Q: The target is very short patch repair endonuclease from the PVC group, with this sequence: MVDRITPEQRSRIMSRIRGRDTTPEILVRQRIFAAGWRFRVCDKRFLGKPDIVVPKARTIIDVRGCFWHRHGCADSTMPRSNVKFWMEKWSKNVKRDRRNEKSWQDAGWNIITVWGCALDGLKRERTLLRICECLNAWAEETADGTKRIRPHRLTLPRLP

The starting nanobody, numbered sequentially along its chain, is: QVQLVESGGGLVQAGGSLRLSCAASGFIVSRVPSAWYRQAPGKEREWVAAILPLGGETRYADSVKGRFTISRDNAKNTVYLQMNSLKPEDTAVYYCNVLVIISKSEVEFYWGQGTQVTVSA

A model of the two together, with the target as the first chain:
């Protein structure tokens, strides 16, 4: 049973609903909800508080902003010093992401990494469909006790 | 205050039709994804159908595909489930459910109290 929201929470919800928020993680949440999946968000029980946890498929979906991972190309006119700053930030993010992923895999969780660019424009529907296909297949594996194989790892879009 | 009130359930003979309504208040229903679930006695609650916000794309469980249609009336802030060609195995309490995203780190799933659908042979 879901608790009733307070007047303050309702006001916040209504203000956000008016805005057209198309953030990558929201798109994924809405799509897997519409496919019948229950999930947790930013679950503190996992290292790194992953964006989405789908227990029935034993899957973590980590949605990453392309802005930080497109090598600082958000502003093509930036000076070289700004590029150095971004590369340092990028390196720290990559190290943390790999540490988190290892922790999740060691605990037997499948991982889907979704870059924001995979959810742009014409790619969006295929990416969301692919996520749902994996959840279906991996939930079936989990239900029949198939667990001795290394957990699945998927990155969208696929690496060249 | 977020509220979901289901109605339209009842007793119907196999092959018949019913239309369920989920009247929403406290938020704009077209801006959140909505779903119908059902729970038969002694079984876990199962997903039946969903409708996405804004553009209204729909999804259905295989067991109801082609027989049930989810829709939304934005002027009435209401979600519907049109159920055709009903079978005894469709007998269940039907629940309306919505996903509300409060923040990037917080979501809420809101449920109605349910409406009984009974399909007799």
């Amino acid at each position: 049973m879901v608790d009733r929201i307070t007047p303050e929470q309702r006001s916040r919800i209504m203000s956000r609903i008016r805005g057209r928020d198309t953030t990558p993680e929201i798109l994924v949440r809405q799509r897997i909800f519409a496919a019948g999946w229950r999930f947790r968000v930013c679950d503190k029980r996992f290292l790194g508080k992953p964006d989405i946890v789908v227990p029935k498929a034993r899957t973590i979906i980590d949605v990453r902003g392309c802005f930080w991972h497109r090598h600082g190309c958000a502003d093509s006119t930036m000076p070289r010093s700004n590029v150095k700053f971004w590369m340092e930030k990028w390196s720290k993010n990559v190290k943390r992401d790999r540490r988190n992923e290892k922790s999740w895999q060691d605990a037997g969780w499948n991982i889907i990494t979704v870059w924001g660019c995979a959810l742009d424009g014409l790619k969006r529907e295929r990416t969301l469909l692919r996520i749902c296909e994996c959840l279906n297949a991996w939930a079936e594996e989990t239900a029949d006790g198939t667990k001795r194989i290394r957990p699945h790892r998927l990155t969208l879009p696929r690496l060249p | 205050q977020v509220q979901l009130v289901e109605s339209g359930g009842g007793l119907v003979q196999a092959g018949g039709s019913l239309r369920l309504s989920c009247a929403a208040s406290g938020f704009i229903v077209s801006r959140v994804p909505s779903a119908w679930y059902r729970q038969a006695p002694g079984k876990e609650r199962e997903w039946v159908a969903a409708i996405l916000p804004l553009g209204g794309e729909t999804r259905y469980a295989d067991s109801v595909k082609g027989r049930f249609t989810i829709s939304r009336d934005n002027a009435k802030n209401t979600v519907y489930l049109q159920m055709n060609s009903l079978k005894p195995e469709d007998t269940a309490v039907y629940y309306c459910n919505v996903l509300v995203i409060i923040s990037k780190s917080e979501v809420e799933f809101y449920w109605g109290q349910g409406t009984q659908v009974t399909v007799s042979a």

A: Every structure and binding effect here is computed rather than measured, resting on a model's assessment of the predicted interface.

Q: What does Leu52Ile in the binder's CDR2 do?

A: Predicted binding is reduced. Leu52 rests against target Gln30 and Ala34, whereas isoleucine only grazes them and the binder shifts. Branching closer to the backbone probably fits this helical surface less well. The starting design remains the reference, the best so far.

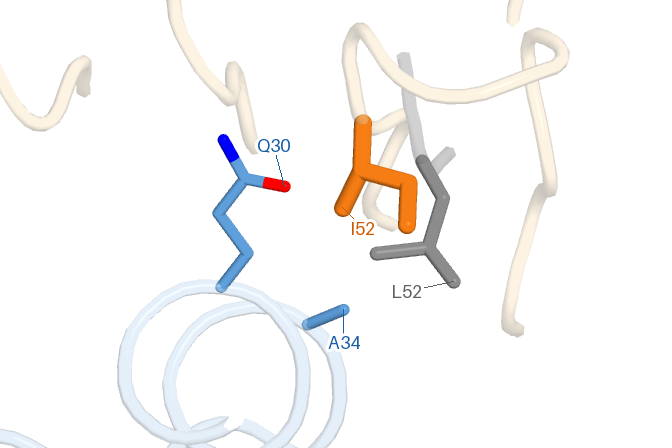
Leu52Ile beside target Gln30 and Ala34, with the old side chain gray, the new one orange and target residues blue. Throughout, dashed lines are the polar contacts of just the one model drawn; the text counts only contacts that most of the models share.

Q: What about Arg59Tyr in CDR2 with Asn97Pro and Val107Ala in CDR3?

A: Predicted binding is sharply reduced, and the candidate cannot be placed reliably. In the reference, Arg59 forms a salt bridge with target Glu125, Asn97 meets target Phe33, and Val107 touches target Arg29 and Val41. Lost charge, a proline-strained backbone or thinner packing could each contribute.

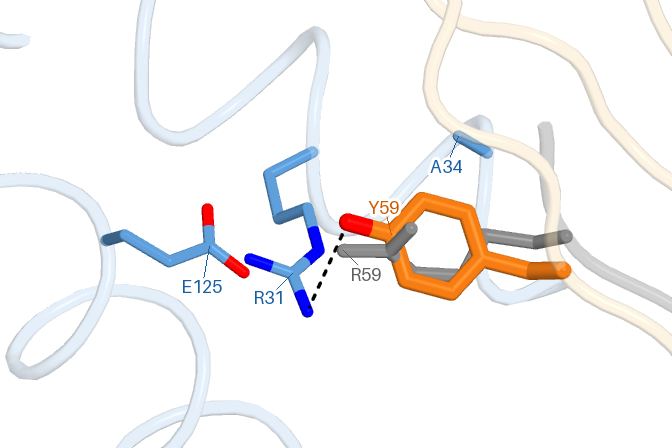
Arg59Tyr with target Arg31, Ala34 and Glu125.

Q: And Arg59Glu alone?

A: It is predicted to diminish binding. Glutamate turns a like-charge encounter with target Arg31 into a salt bridge, but gives up the bridge to target Glu125 and the contact with Ala34. The original pairing appears to be worth more.

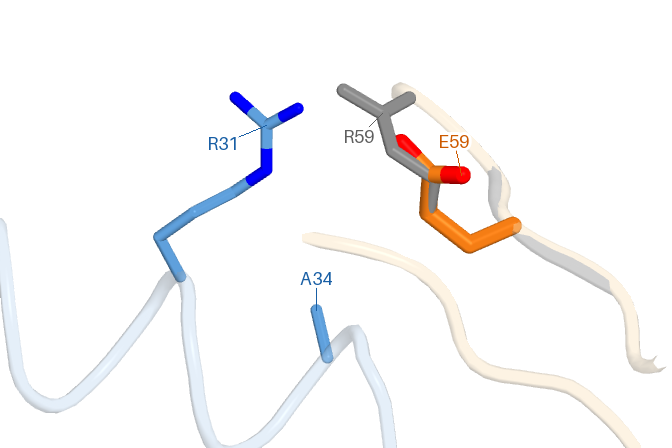
Arg59Glu near target Arg31 and Ala34, with the old binder laid onto the new pose.

Q: How does Val100Ile in CDR3 fare?

A: Predicted binding is improved, and this candidate becomes the reference. Neither side chain holds a steady contact with the target, but binder Phe109 gains one with target Arg38. The extra methyl group may act indirectly, by adjusting the loop.

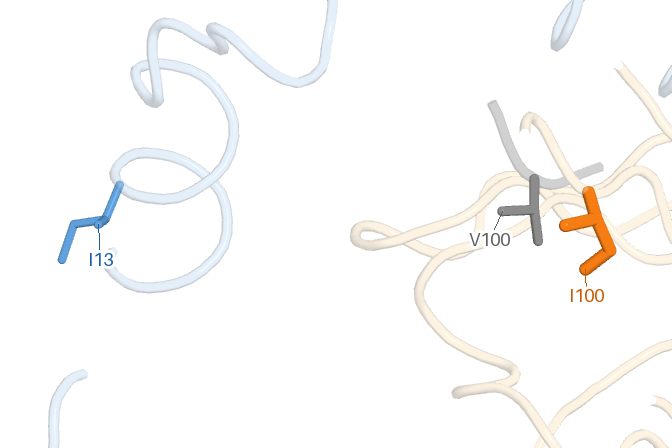
Val100Ile with target Ile13.

Q: What happens with Pro33Ala in CDR1 plus Lys104Arg and Glu106Arg in CDR3?

A: Together they are predicted to boost binding, and all three join Val100Ile in the reference. Arg104 keeps lysine's salt bridge to target Glu25 and the backbone hydrogen bond to target Arg29, and adds a bridge to target Asp51. Its broad, charged tip plausibly suits two acidic partners. Ala33 retains target Phe33 but loses Gln30, while binder position 106 only brushes target Val41 either way. No substitution can take sole credit.

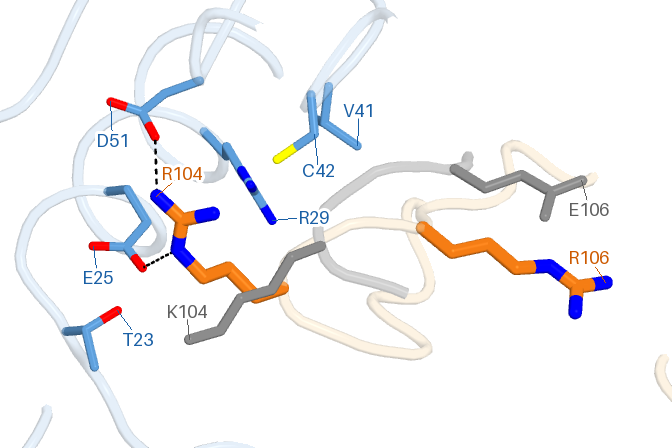
Lys104Arg and Glu106Arg with target Glu25, Arg29, Val41 and Asp51.

Q: What does Ser105Thr in CDR3 do?

A: Predicted binding is essentially unchanged, so serine stays. Both small hydroxyl side chains lie against target Cys42. Binder Arg59 picks up contact with target Ala34, without evident benefit.

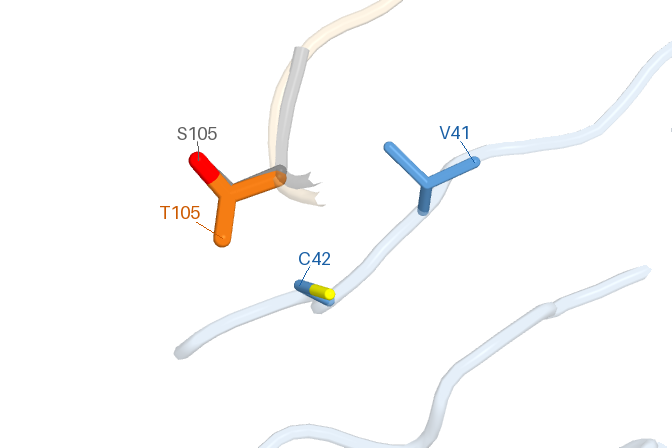
Ser105Thr beside target Val41 and Cys42.

Q: And Ile28Thr in CDR1?

A: It leaves predicted binding about the same and is not kept. Isoleucine leans on target Met14, which the smaller, more polar threonine hardly reaches. That hydrophobic contact seems to contribute little.

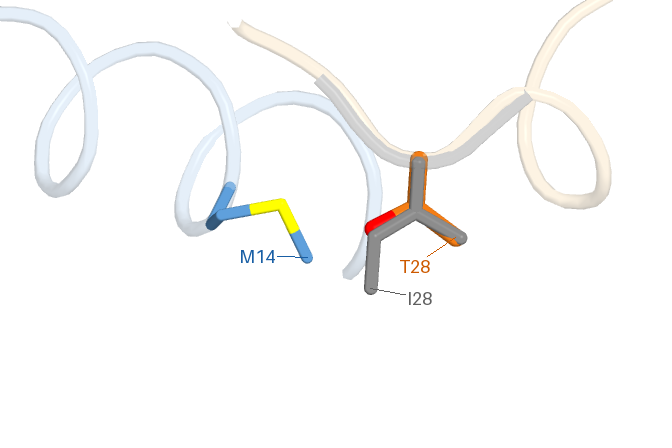
Ile28Thr near target Met14, with the old binder laid onto the new pose.

Q: How about Leu54Tyr in CDR2?

A: Predicted binding holds roughly level, and the reference stands. Leucine has no stable target partner, while tyrosine reaches target Arg18 and Gly19. The binder shifts, bringing its Arg59 against target Ala34 but breaking the salt bridge between its Glu57 and target Arg31. Gains and losses may cancel.

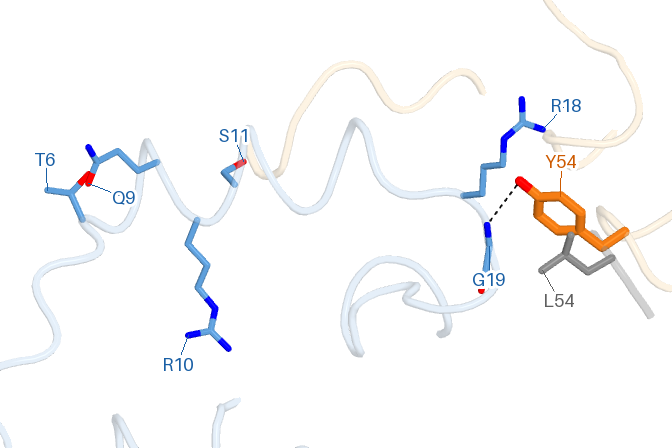
Leu54Tyr with target residues including Arg18 and Gly19.

Q: What comes of Ser30Ala in CDR1?

A: Predicted binding is effectively unchanged, so Ser30 remains. Neither residue engages the target consistently, suggesting the hydroxyl is dispensable. The pose moves here too, with binder Arg59 gaining target Ala34 and binder Glu57 losing its bridge to target Arg31.

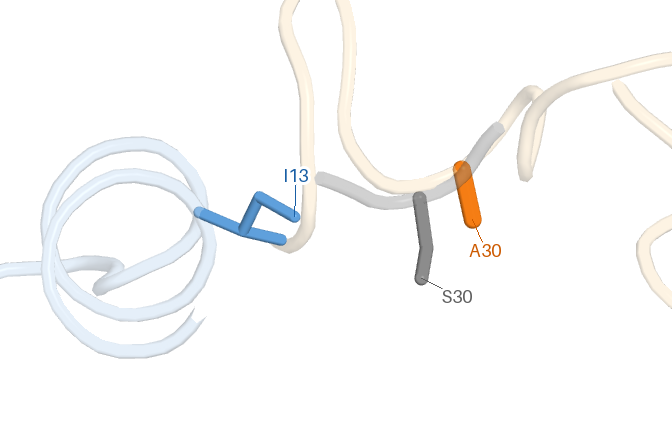
Ser30Ala with target Ile13.

Q: What about Gly26Ser and Arg31Ile in CDR1 with Leu52Arg in CDR2?

A: This candidate is predicted to diminish binding greatly and yields no trustworthy pose. In the reference, binder Gly26 has no steady target contact, and binder Arg31 only skims target Ile17 and Arg18. Replacing Leu52 could spoil its fit against target Gln30 and Ala34 and put positive charge near the target's own Arg31, though the substitutions cannot be separated.

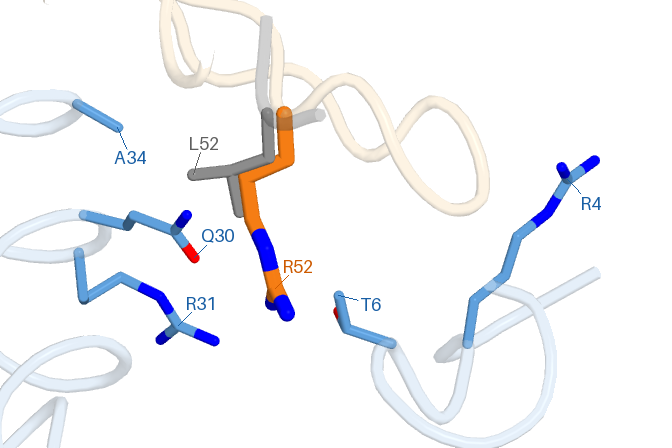
Leu52Arg laid onto the earlier design's pose, near target Gln30, Arg31 and Ala34.

Q: And Arg31Asn and Ala35Tyr in CDR1 with Ile102Trp in CDR3?

A: Predicted binding is severely reduced, leaving the complex uncertain. Of these binder residues, only Ala35 sits firmly on the target in the reference, against Phe33. Tyrosine might overcrowd that spot, but the other substitutions may also matter.

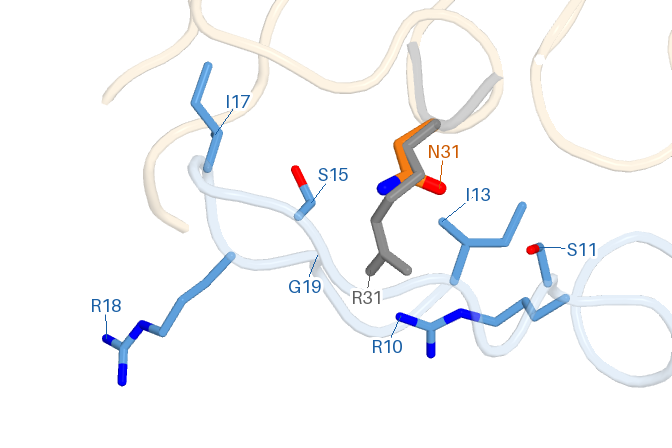
Arg31Asn laid onto the earlier design's pose, with target residues including Ile17 and Arg18.

Q: How does Ala33Ile in CDR1 do with Ser103Asn and Arg104Ala in CDR3?

A: The set is predicted to diminish binding steeply, with no dependable placement. Alanine cannot reproduce Arg104's bridges to target Glu25 and Asp51, and isoleucine may crowd target Phe33. Ser103 only grazes target Arg29 in the reference. Each substitution's share is unknown.

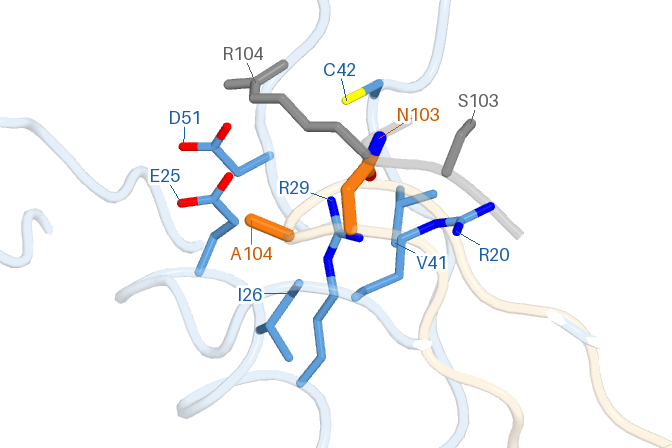
Arg104Ala and Ser103Asn laid onto the earlier design's pose, near target Glu25, Arg29 and Asp51.

Q: What does Leu52Phe in CDR2 do alone?

A: Predicted binding is greatly reduced. The ring keeps leucine's contacts with target Gln30 and Ala34 and adds target Arg31, but that arginine loses its salt bridge to binder Glu57. Given the isoleucine result, the site seems to need leucine's particular shape as well as its hydrophobicity.

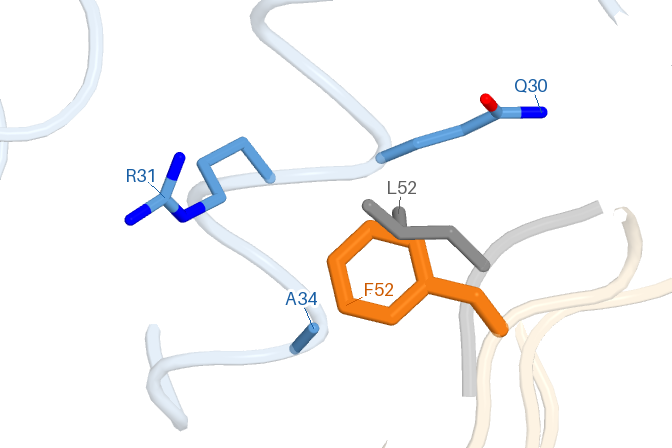
Leu52Phe beside target Gln30, Arg31 and Ala34.

Q: And Ser105Arg in CDR3?

A: There is little change in predicted binding, and the reference holds. Arginine preserves the contact with target Cys42 but approaches the like-charged target Lys49. The pose shifts, and binder Leu99 gains target Arg29. As with threonine, this position appears tolerant.

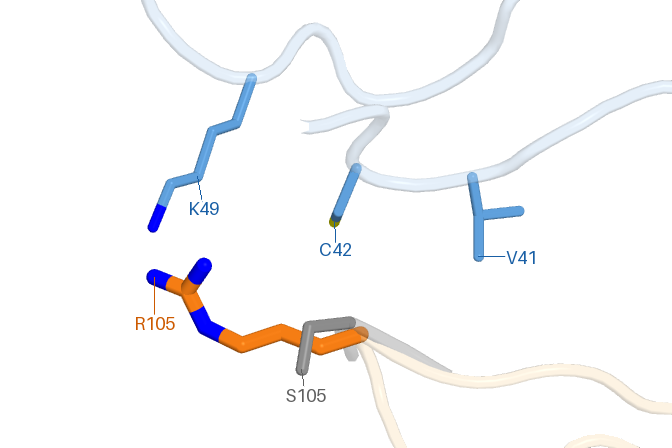
Ser105Arg with target Val41, Cys42 and Lys49.

Q: What happens with Asn97Trp in CDR3?

A: It is predicted to diminish binding drastically, and no reliable complex emerges. Asn97 sits against target Phe33, which binder Ala33, Ala35, Leu99 and Phe109 also surround. There is probably no room for tryptophan's double ring.

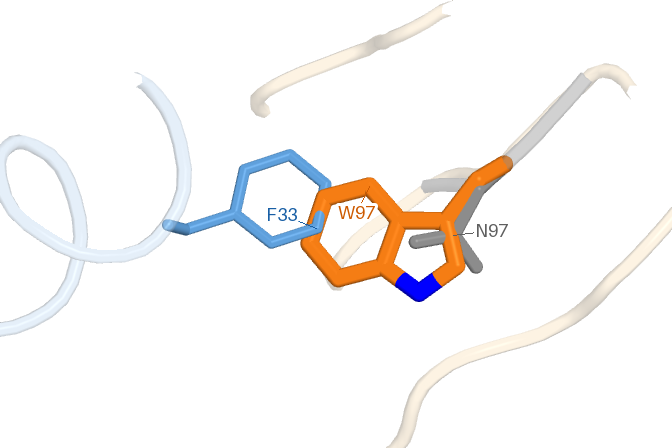
Asn97Trp laid onto the earlier design's pose, beside target Phe33.

Q: What about Arg31His in CDR1 with Arg106Trp and Val107Tyr in CDR3?

A: Predicted binding is heavily reduced, and the pose is unresolved. In the reference, both binder arginines touch the target only lightly, while Val107 rests on target Val41. Neighbouring aromatics might distort the loop, but the contacts do not establish a cause.

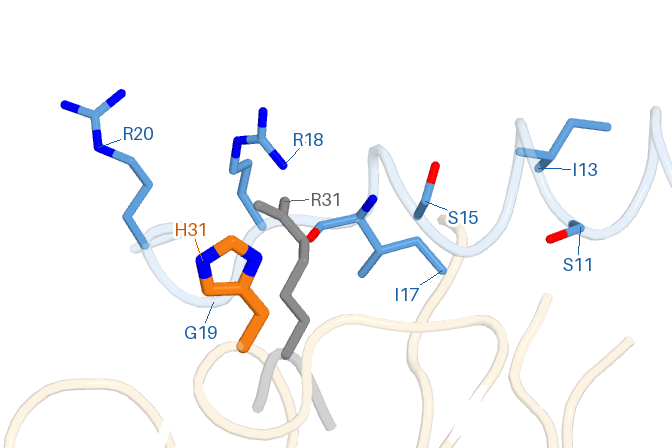
Arg31His with target residues including Ile17 and Arg18.

Q: Which design is best overall?

A: The one carrying Pro33Ala, Val100Ile, Lys104Arg and Glu106Arg. Its predicted binding is greatly improved over the start, with moderate confidence in the modelled interface. Its sequence is: QVQLVESGGGLVQAGGSLRLSCAASGFIVSRVASAWYRQAPGKEREWVAAILPLGGETRYADSVKGRFTISRDNAKNTVYLQMNSLKPEDTAVYYCNVLIIISRSRVEFYWGQGTQVTVSA

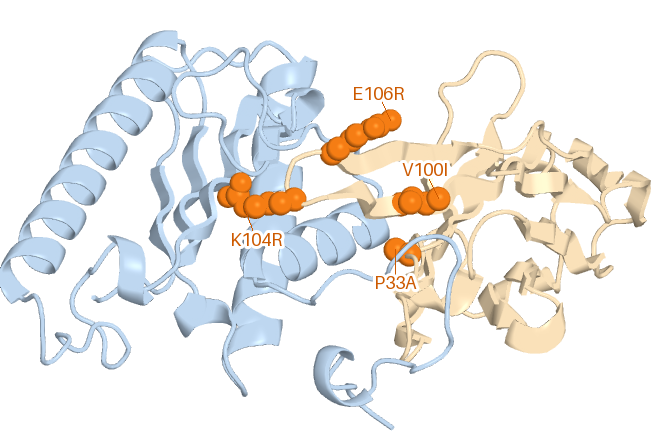
The final complex, with the target pale blue, the binder pale orange and side chains that differ from the start as orange spheres.

Q: What does this target want from a binder?

A: The predictions favor a close fit around target Phe33, with compact binder residues at 33, 35 and 97 alongside hydrophobic Leu99 and Phe109. Binder Trp47, Ala50 and Leu52 cover neighbouring target Ala34, and leucine beats both isoleucine and phenylalanine at 52.

Around that core they favor paired charges: binder Arg59 with target Glu125, binder Glu57 with target Arg31, and binder Arg104 with target Glu25 and Asp51, though Arg104's own contribution is not isolated. Isoleucine is preferred at binder position 100, apparently indirectly, while 28, 30, 54 and 105 tolerate the substitutions tried without gain.

They disfavor tryptophan at binder position 97, charge reversal at 59 and, less certainly, extra bulk at 33 or 35. An added contact is not expected to help when it costs an existing salt bridge.